# Recognition of dienelactone hydrolase by a minibinder

The target is a dienelactone hydrolase from Hyphomicrobiales. Its binding site combines helices and loops, with hydrophobic patches bordered by acidic side chains.

Target sequence: MATVIFFHSVYGLRALENEAVERVQAAGHRAFAPDLYEGLIARSIEEGFEFKDEIGWPTICERAEWALAGLPASTVLAGFSMGAGVVASLWPKRQKTAGILFLHGIATIADNARKGLPLQLHLADPDPFEPAEEVATWRQAVDRSGISADIFTYPGGGHLYTDASLPDYDAKAADLTWKRVISFLDMIDASA

Starting binder, 63 residues: MSEPERARAVFRELSKALKKHVRKVYGDEEILKEIERMEREGGTAQELMSYIRKKLGRKEVYV

Co-folded model of the target and the binder:
Amino acid sequence: MATVIFFHSVYGLRALENEAVERVQAAGHRAFAPDLYEGLIARSIEEGFEFKDEIGWPTICERAEWALAGLPASTVLAGFSMGAGVVASLWPKRQKTAGILFLHGIATIADNARKGLPLQLHLADPDPFEPAEEVATWRQAVDRSGISADIFTYPGGGHLYTDASLPDYDAKAADLTWKRVISFLDMIDASA
Amino acid sequence: MSEPERARAVFRELSKALKKHVRKVYGDEEILKEIERMEREGGTAQELMSYIRKKLGRKEVYV
């Protein structure tokens, strides 16, 4: 049984993250999705930035660290877009993590990343908020780090194509993403 | 909505959010003028994200 923590996007904790928890648990793993916004839910990117600014990035990361403190050291760190940035803030202190899961966004690869650490990235193709040149630069950092990264791209939807509450949503891409995430967790569990 | 119309809607939502953020936190007229230029000249969300990340760093523009 693997354990995964999901950090939400700039929109806050919504059905997307709760459904991700349900999918992972139905597959025989443990999952958690902490509310870094303490009940605030954005209806737009603009409102999401307002909440992020009011709370403050250091506070958001502290809330994530606190939520993680009660979980196994091997907990997989997962993030949706902004949540990938939260993972990057925690990763240097979580060297026993069993894997990294980036959904809808890239973030800094920890300088002290363990060689061979499994990572999955899932991105829209094209992604309006992740220019191809920036992803290519990130891929070079992956290669230098020695982590074992798999990168998946999906046509048909927008930036947050897994989110059924947004016009971004693409059911086929979302279903394939979750199948691959579950396979990732199964492999992590099998290696434990 | 057509693909060009959707792309324009994504850009407009991003530019509105970023102008408000920049005005509130930085008050930087150079950045605001560049965002407004992109609005007038048909800039893309990718161009806007690239510009803002270069100016302010990636963590300021997480979505």

The binder engages this site through helix 1, helix 3 and its C-terminal tail. All structures and binding outcomes here are computed, not measured. Each variant edits the baseline, the best design so far. Residues belong to the binder unless labelled as the target's.

## 1. L18->E, H21->Q, K24->Q, K59->M

In helix 1, L18 rests on target F49 and H21 hydrogen-bonds to target D53; both lysines are peripheral. These edits appear to impair predicted binding severely, and no reliable pose emerges. A carboxylate facing the target's aromatic ring is a plausible cause.

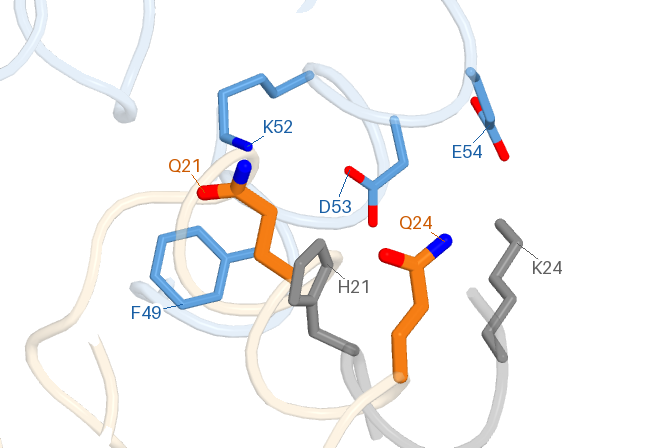
K24->Q and H21->Q, overlaid on the earlier pose near target D53 and E54, with old side chains gray, new ones orange and target residues blue. In every panel, a dashed line is a polar contact in that particular model; the text follows the consensus of the predictions, so the two can differ.

## 2. K59->E, Y62->A

In the tail, K59 grazes target K52 and W57, while Y62 lies against target W57, M82 and G85. Under these edits, predicted affinity goes up, and both are kept. E59 now leans on target W57, A62 retains target M82, and the backbones of E59 and E60 hydrogen-bond to target K52. Less bulk and less positive charge may let the tail settle.

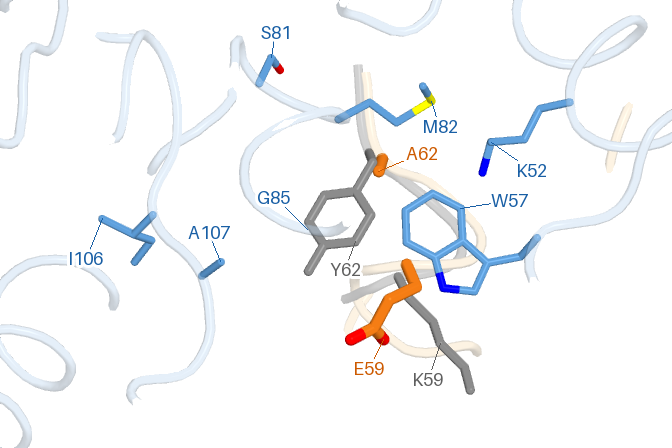
Y62->A and K59->E beside target K52, W57 and M82.

## 3. A17->K, V25->H

In helix 1, A17 nestles among target I45, E46 and F49, and V25 brushes target D53. Relative to the baseline, the pair greatly weakens the modelled association. No dependable pose remains, possibly because lysine cannot fit where alanine sits.

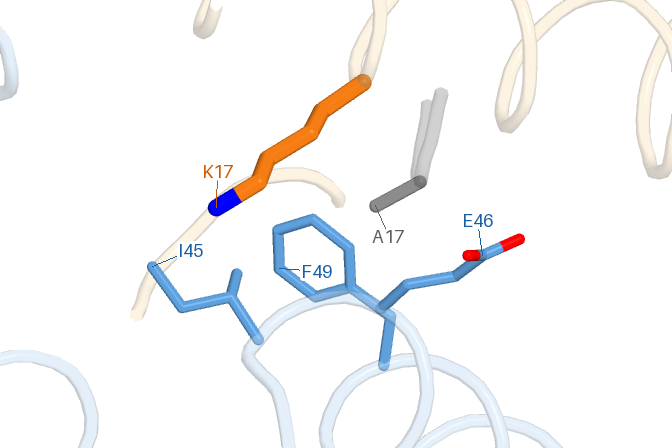
A17->K among target I45, E46 and F49.

## 4. G43->K, R53->K, R58->P, A62->Y

R53 in helix 3 and R58 in the tail form salt bridges with target E130 and E134. A62 touches target M82, and loop residue G43 has no steady partner. This variant is expected to bind less avidly than the baseline. K53 keeps the bridges but loses a hydrogen bond to the target F129 backbone, P58 disengages, and Y62 regains its former packing. Either the lost arginines or the restored bulk could be responsible.

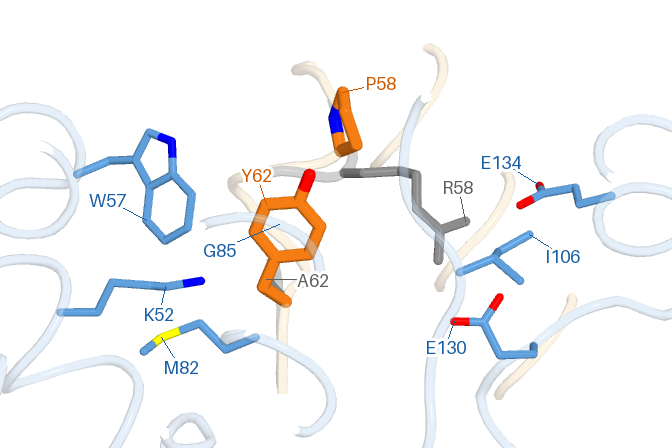
A62->Y and R58->P near target M82, I106, E130 and E134.

## 5. V10->A, V63->I

The binder's V10, in helix 1, contacts target P128 and F129. Terminal V63 touches target F49, F129 and H159 and shares a backbone hydrogen bond with target V10. The pair is a predicted winner and joins the baseline. A10 keeps its partners, while I63 adds packing against target V10 and I45 and a backbone hydrogen bond to target S81. Its extra carbon probably fills this hydrophobic pocket better, although A10 may contribute.

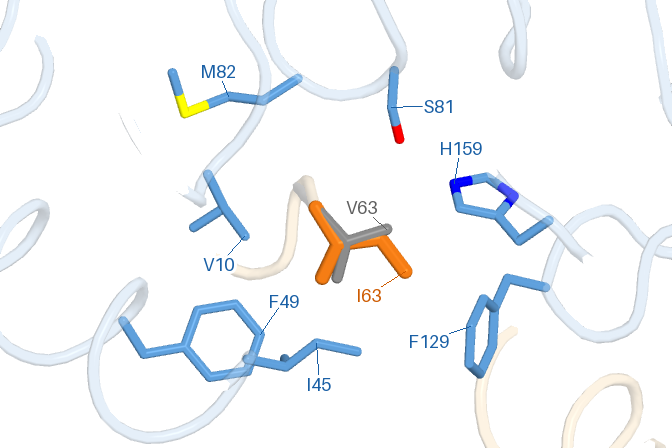
V63->I among target V10, I45, F49 and F129.

## 6. E3->D, Q46->F

E3 in helix 1 touches target P126. Q46 in helix 3 hydrogen-bonds to the backbone of target D127 and P128. The modelled interaction suffers badly. D3 keeps its contact, but F46 lies along the target loop with neither bond, suggesting that packing cannot replace polar recognition here.

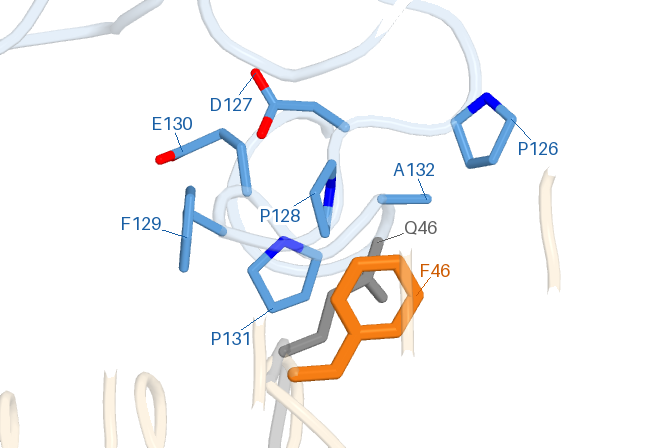
Q46->F against target D127, P128 and P131.

## 7. R6->K, A45->S, V61->F, A62->Y

R6 in helix 1 meets target G157, and A45 in helix 3 meets target P128 and F129. V61 is peripheral, while A62 contacts target K52 and M82. The edits appear to impair predicted binding. K6, S45 and Y62 each gain a hydrogen bond to target backbone, but position 62 loses its bond to target K52 and F61 stays peripheral. The added rings may unsettle the tail.

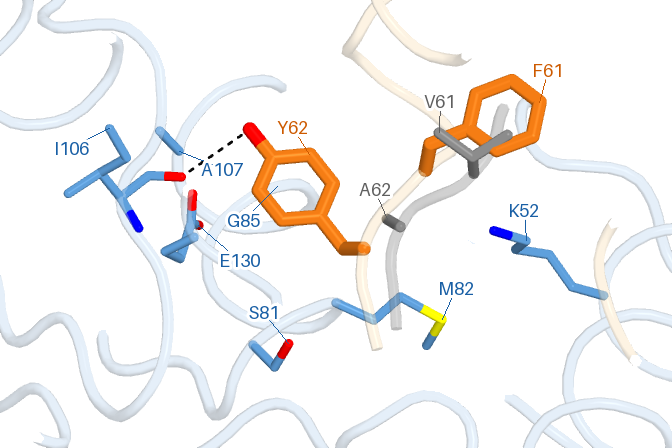
A62->Y and V61->F near target K52, M82 and I106.

## 8. E3->A, Q46->A, R53->K, I63->V

E3, Q46 and R53 line the target stretch from P126 to E134, and I63 occupies the pocket. Under these edits, computed affinity falls sharply. A3 disengages, A46 and K53 lose hydrogen bonds to target D127 and F129 respectively, and V63 loses its bond to target S81. Several small losses probably accumulate.

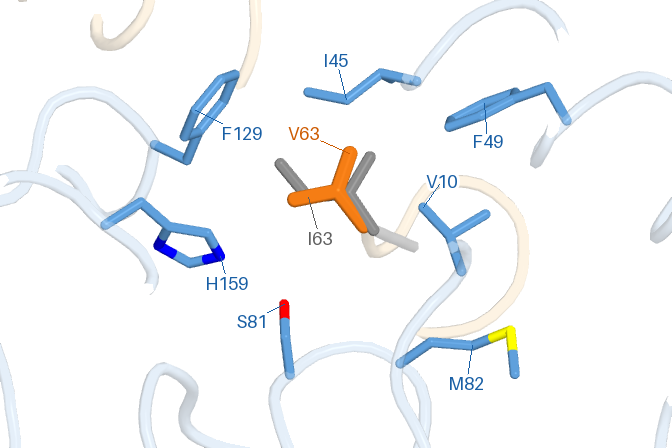
I63->V among target V10, I45, S81 and F129.

## 9. K20->Y, I63->F

K20 in helix 1 pairs with target E46 and E50, while I63 sits against target F49 and F129. Relative to the baseline, the predicted association is much weaker. Y20 touches target E50 but forms no salt bridge, and F63 keeps the same pocket partners. Lost charge or crowding could explain the drop; the contacts cannot distinguish them.

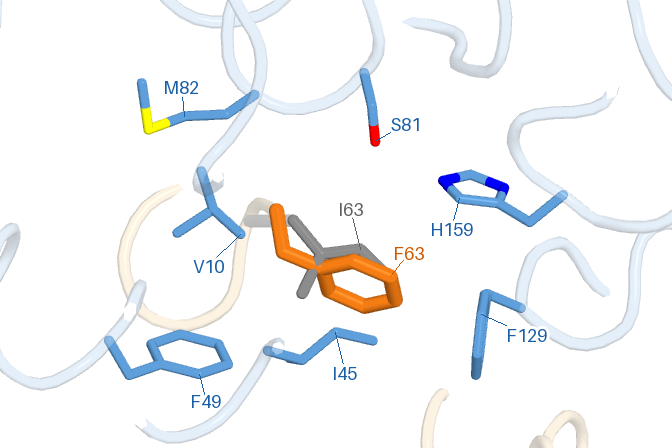
I63->F among target F49, F129 and H159.

## 10. E3->P, G43->K, S50->A, R58->P

E3 touches target P126, G43 is free, and S50 in helix 3 skims target P131 and E134. R58 holds target E130, E134 and the I106 backbone. This binder is expected to bind less avidly. Neither proline keeps a steady contact, while K43 and A50 change little. Losing the arginine's network seems the likeliest cost.

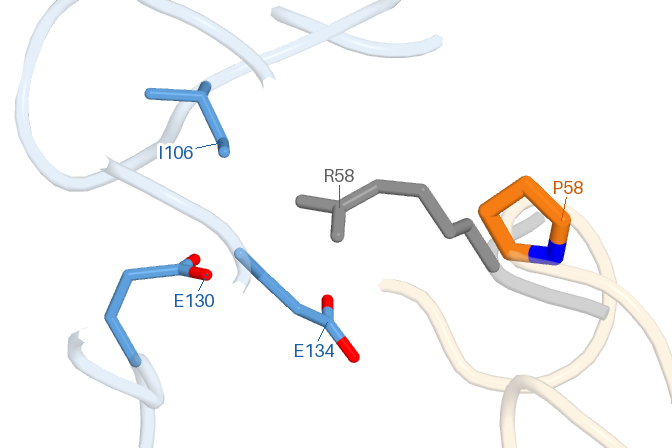
R58->P beside target I106, E130 and E134.

## 11. R6->K, E60->H, A62->E, I63->V

R6 touches target G157, the E60 and A62 backbones bond to target K52, and I63 fills the pocket. The set is a predicted loser by a wide margin. K6 bonds to target G156, but H60 loses its backbone bond and E62 brings negative charge near target E130. That repulsion may compound looser packing by V63.

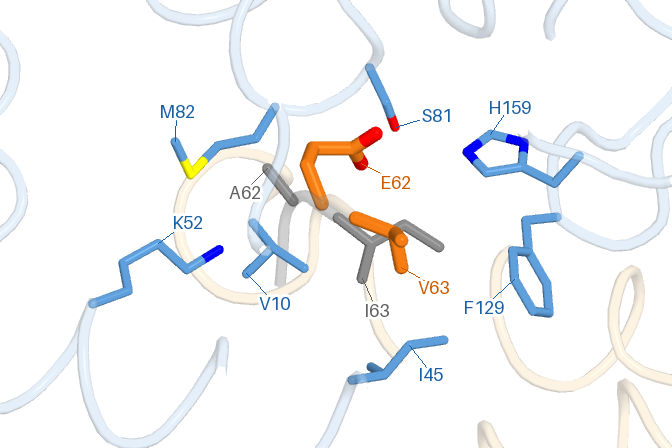
I63->V and A62->E near target V10, K52 and M82.

## 12. E3->I, L18->I, R53->L, V61->I

E3 contacts target P126, L18 and more faintly V61 touch target F49, and R53 bridges target E130 and E134. The computed interaction suffers greatly. I18 and I61 both rest on target F49, but I3 disengages and L53 forfeits the salt bridges and the bond to target F129. A hydrocarbon probably suits this acidic patch poorly.

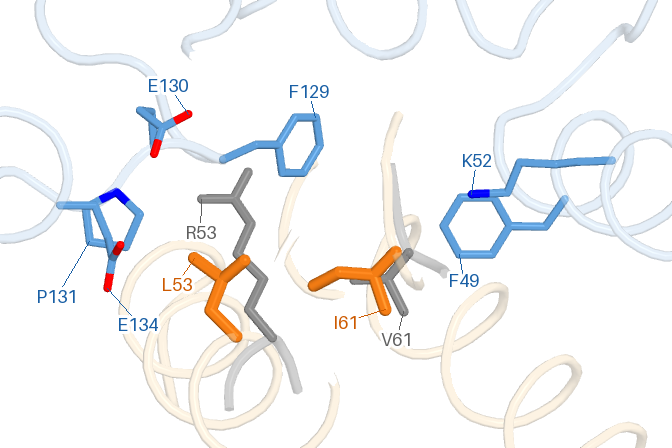
R53->L and V61->I near target F49, E130 and E134.

## 13. E3->P, A45->S

E3 lies against target P126, and A45 against target P128 and F129. The edits appear to have little effect on predicted binding, so the baseline stands. P3 loses its contact, while S45 adds a hydrogen bond to the target P128 backbone. Both changes may be minor, or they may cancel.

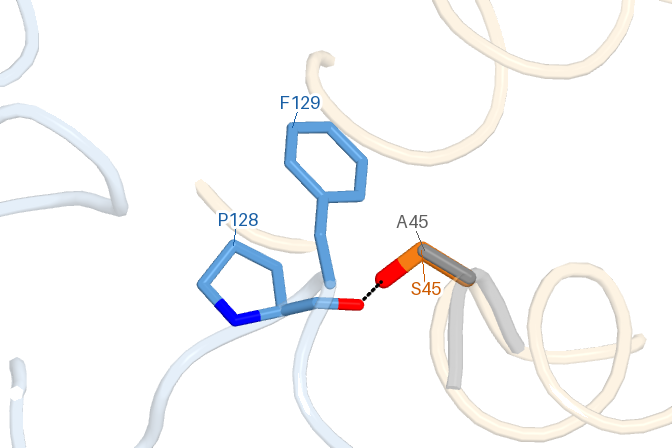
A45->S beside target P128 and F129.

## 14. E13->F, H21->K, E59->W, I63->W

In helix 1, E13 and H21 hydrogen-bond to target Y11 and D53 respectively. E59 rests on target W57, and I63 in the pocket. Under these edits, predicted affinity drops steeply. K21 pairs with target D53 but approaches target K52, and F13 loses the hydrogen bond. All the new aromatics touch additional residues, yet their bulk may strain the fit.

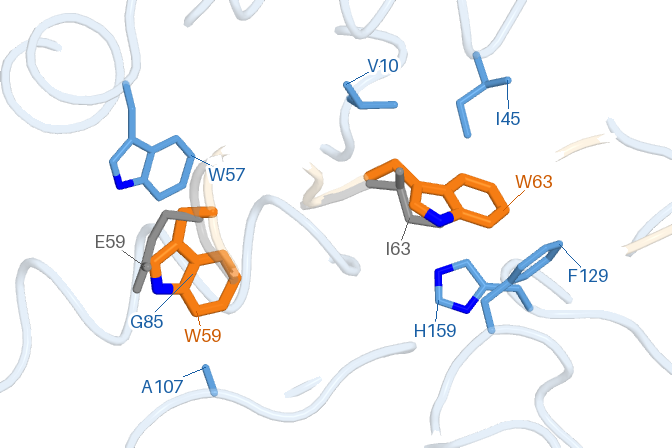
I63->W and E59->W near target F49, W57 and H159.

## 15. S15->A, H21->K, S50->A, I52->A

H21 bonds to target D53 and S50 grazes target P131 and E134; helical S15 and I52 lack steady partners. Relative to the baseline, these edits strengthen the modelled association, and all are kept. K21 forms a salt bridge with target D53, while the alanines add no contacts. Charge pairing is a plausible source of the gain, though K21 does not rescue variant 14.

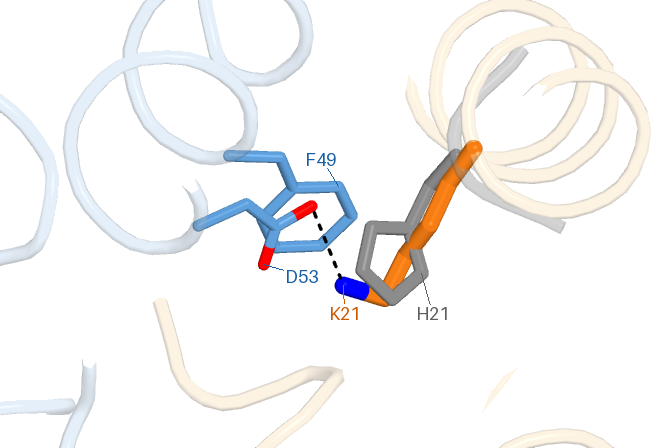
H21->K beside target F49 and D53.

## 16. P4->E, K20->A, K24->R, K55->V

K20 bridges target E46 and E50, and K24 only just reaches target E50. Helical P4 and K55 make no lasting contact. The predicted interaction benefits, and the edits are kept. A20 still touches target E46, while R24 forms salt bridges with target E50 and D53. Arginine's broad charged group may more than replace the lost lysine.

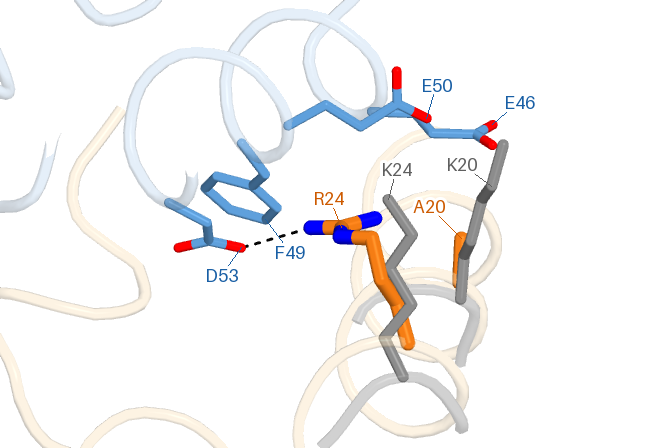
K20->A and K24->R beside target E46, E50 and D53.

## What the target favors

Variant 16 is the best design, predicted to bind far better than the start. It carries the edits of variants 2, 5, 15 and 16.

Final sequence: MSEEERARAAFRELAKALKAKVRRVYGDEEILKEIERMEREGGTAQELMAYARKVLGREEVAI

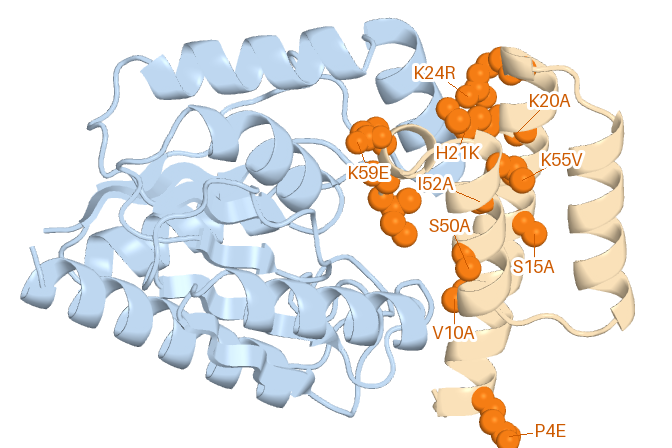
The final complex, with the target pale blue, the binder pale orange and side chains that differ from the start as orange spheres.

Because every variant combines edits, preferences at single positions are inferences. Along helix 1, the predictions favor alanine at 10 and 17, leucine at 18 against target F49, and positive side chains at 21 and 24 facing target E50 and D53. They favor glutamine at 46 to hydrogen-bond with the target's loop backbone, and arginines at 53 and 58 for target E130 and E134. In the tail, they favor glutamate at 59, alanine at 62 and isoleucine in the pocket at 63.

The predictions argue against charge at 17 or 18, a hydrophobic residue at 46 or 53, proline at 58, tyrosine or glutamate at 62, and aromatic rings at 63.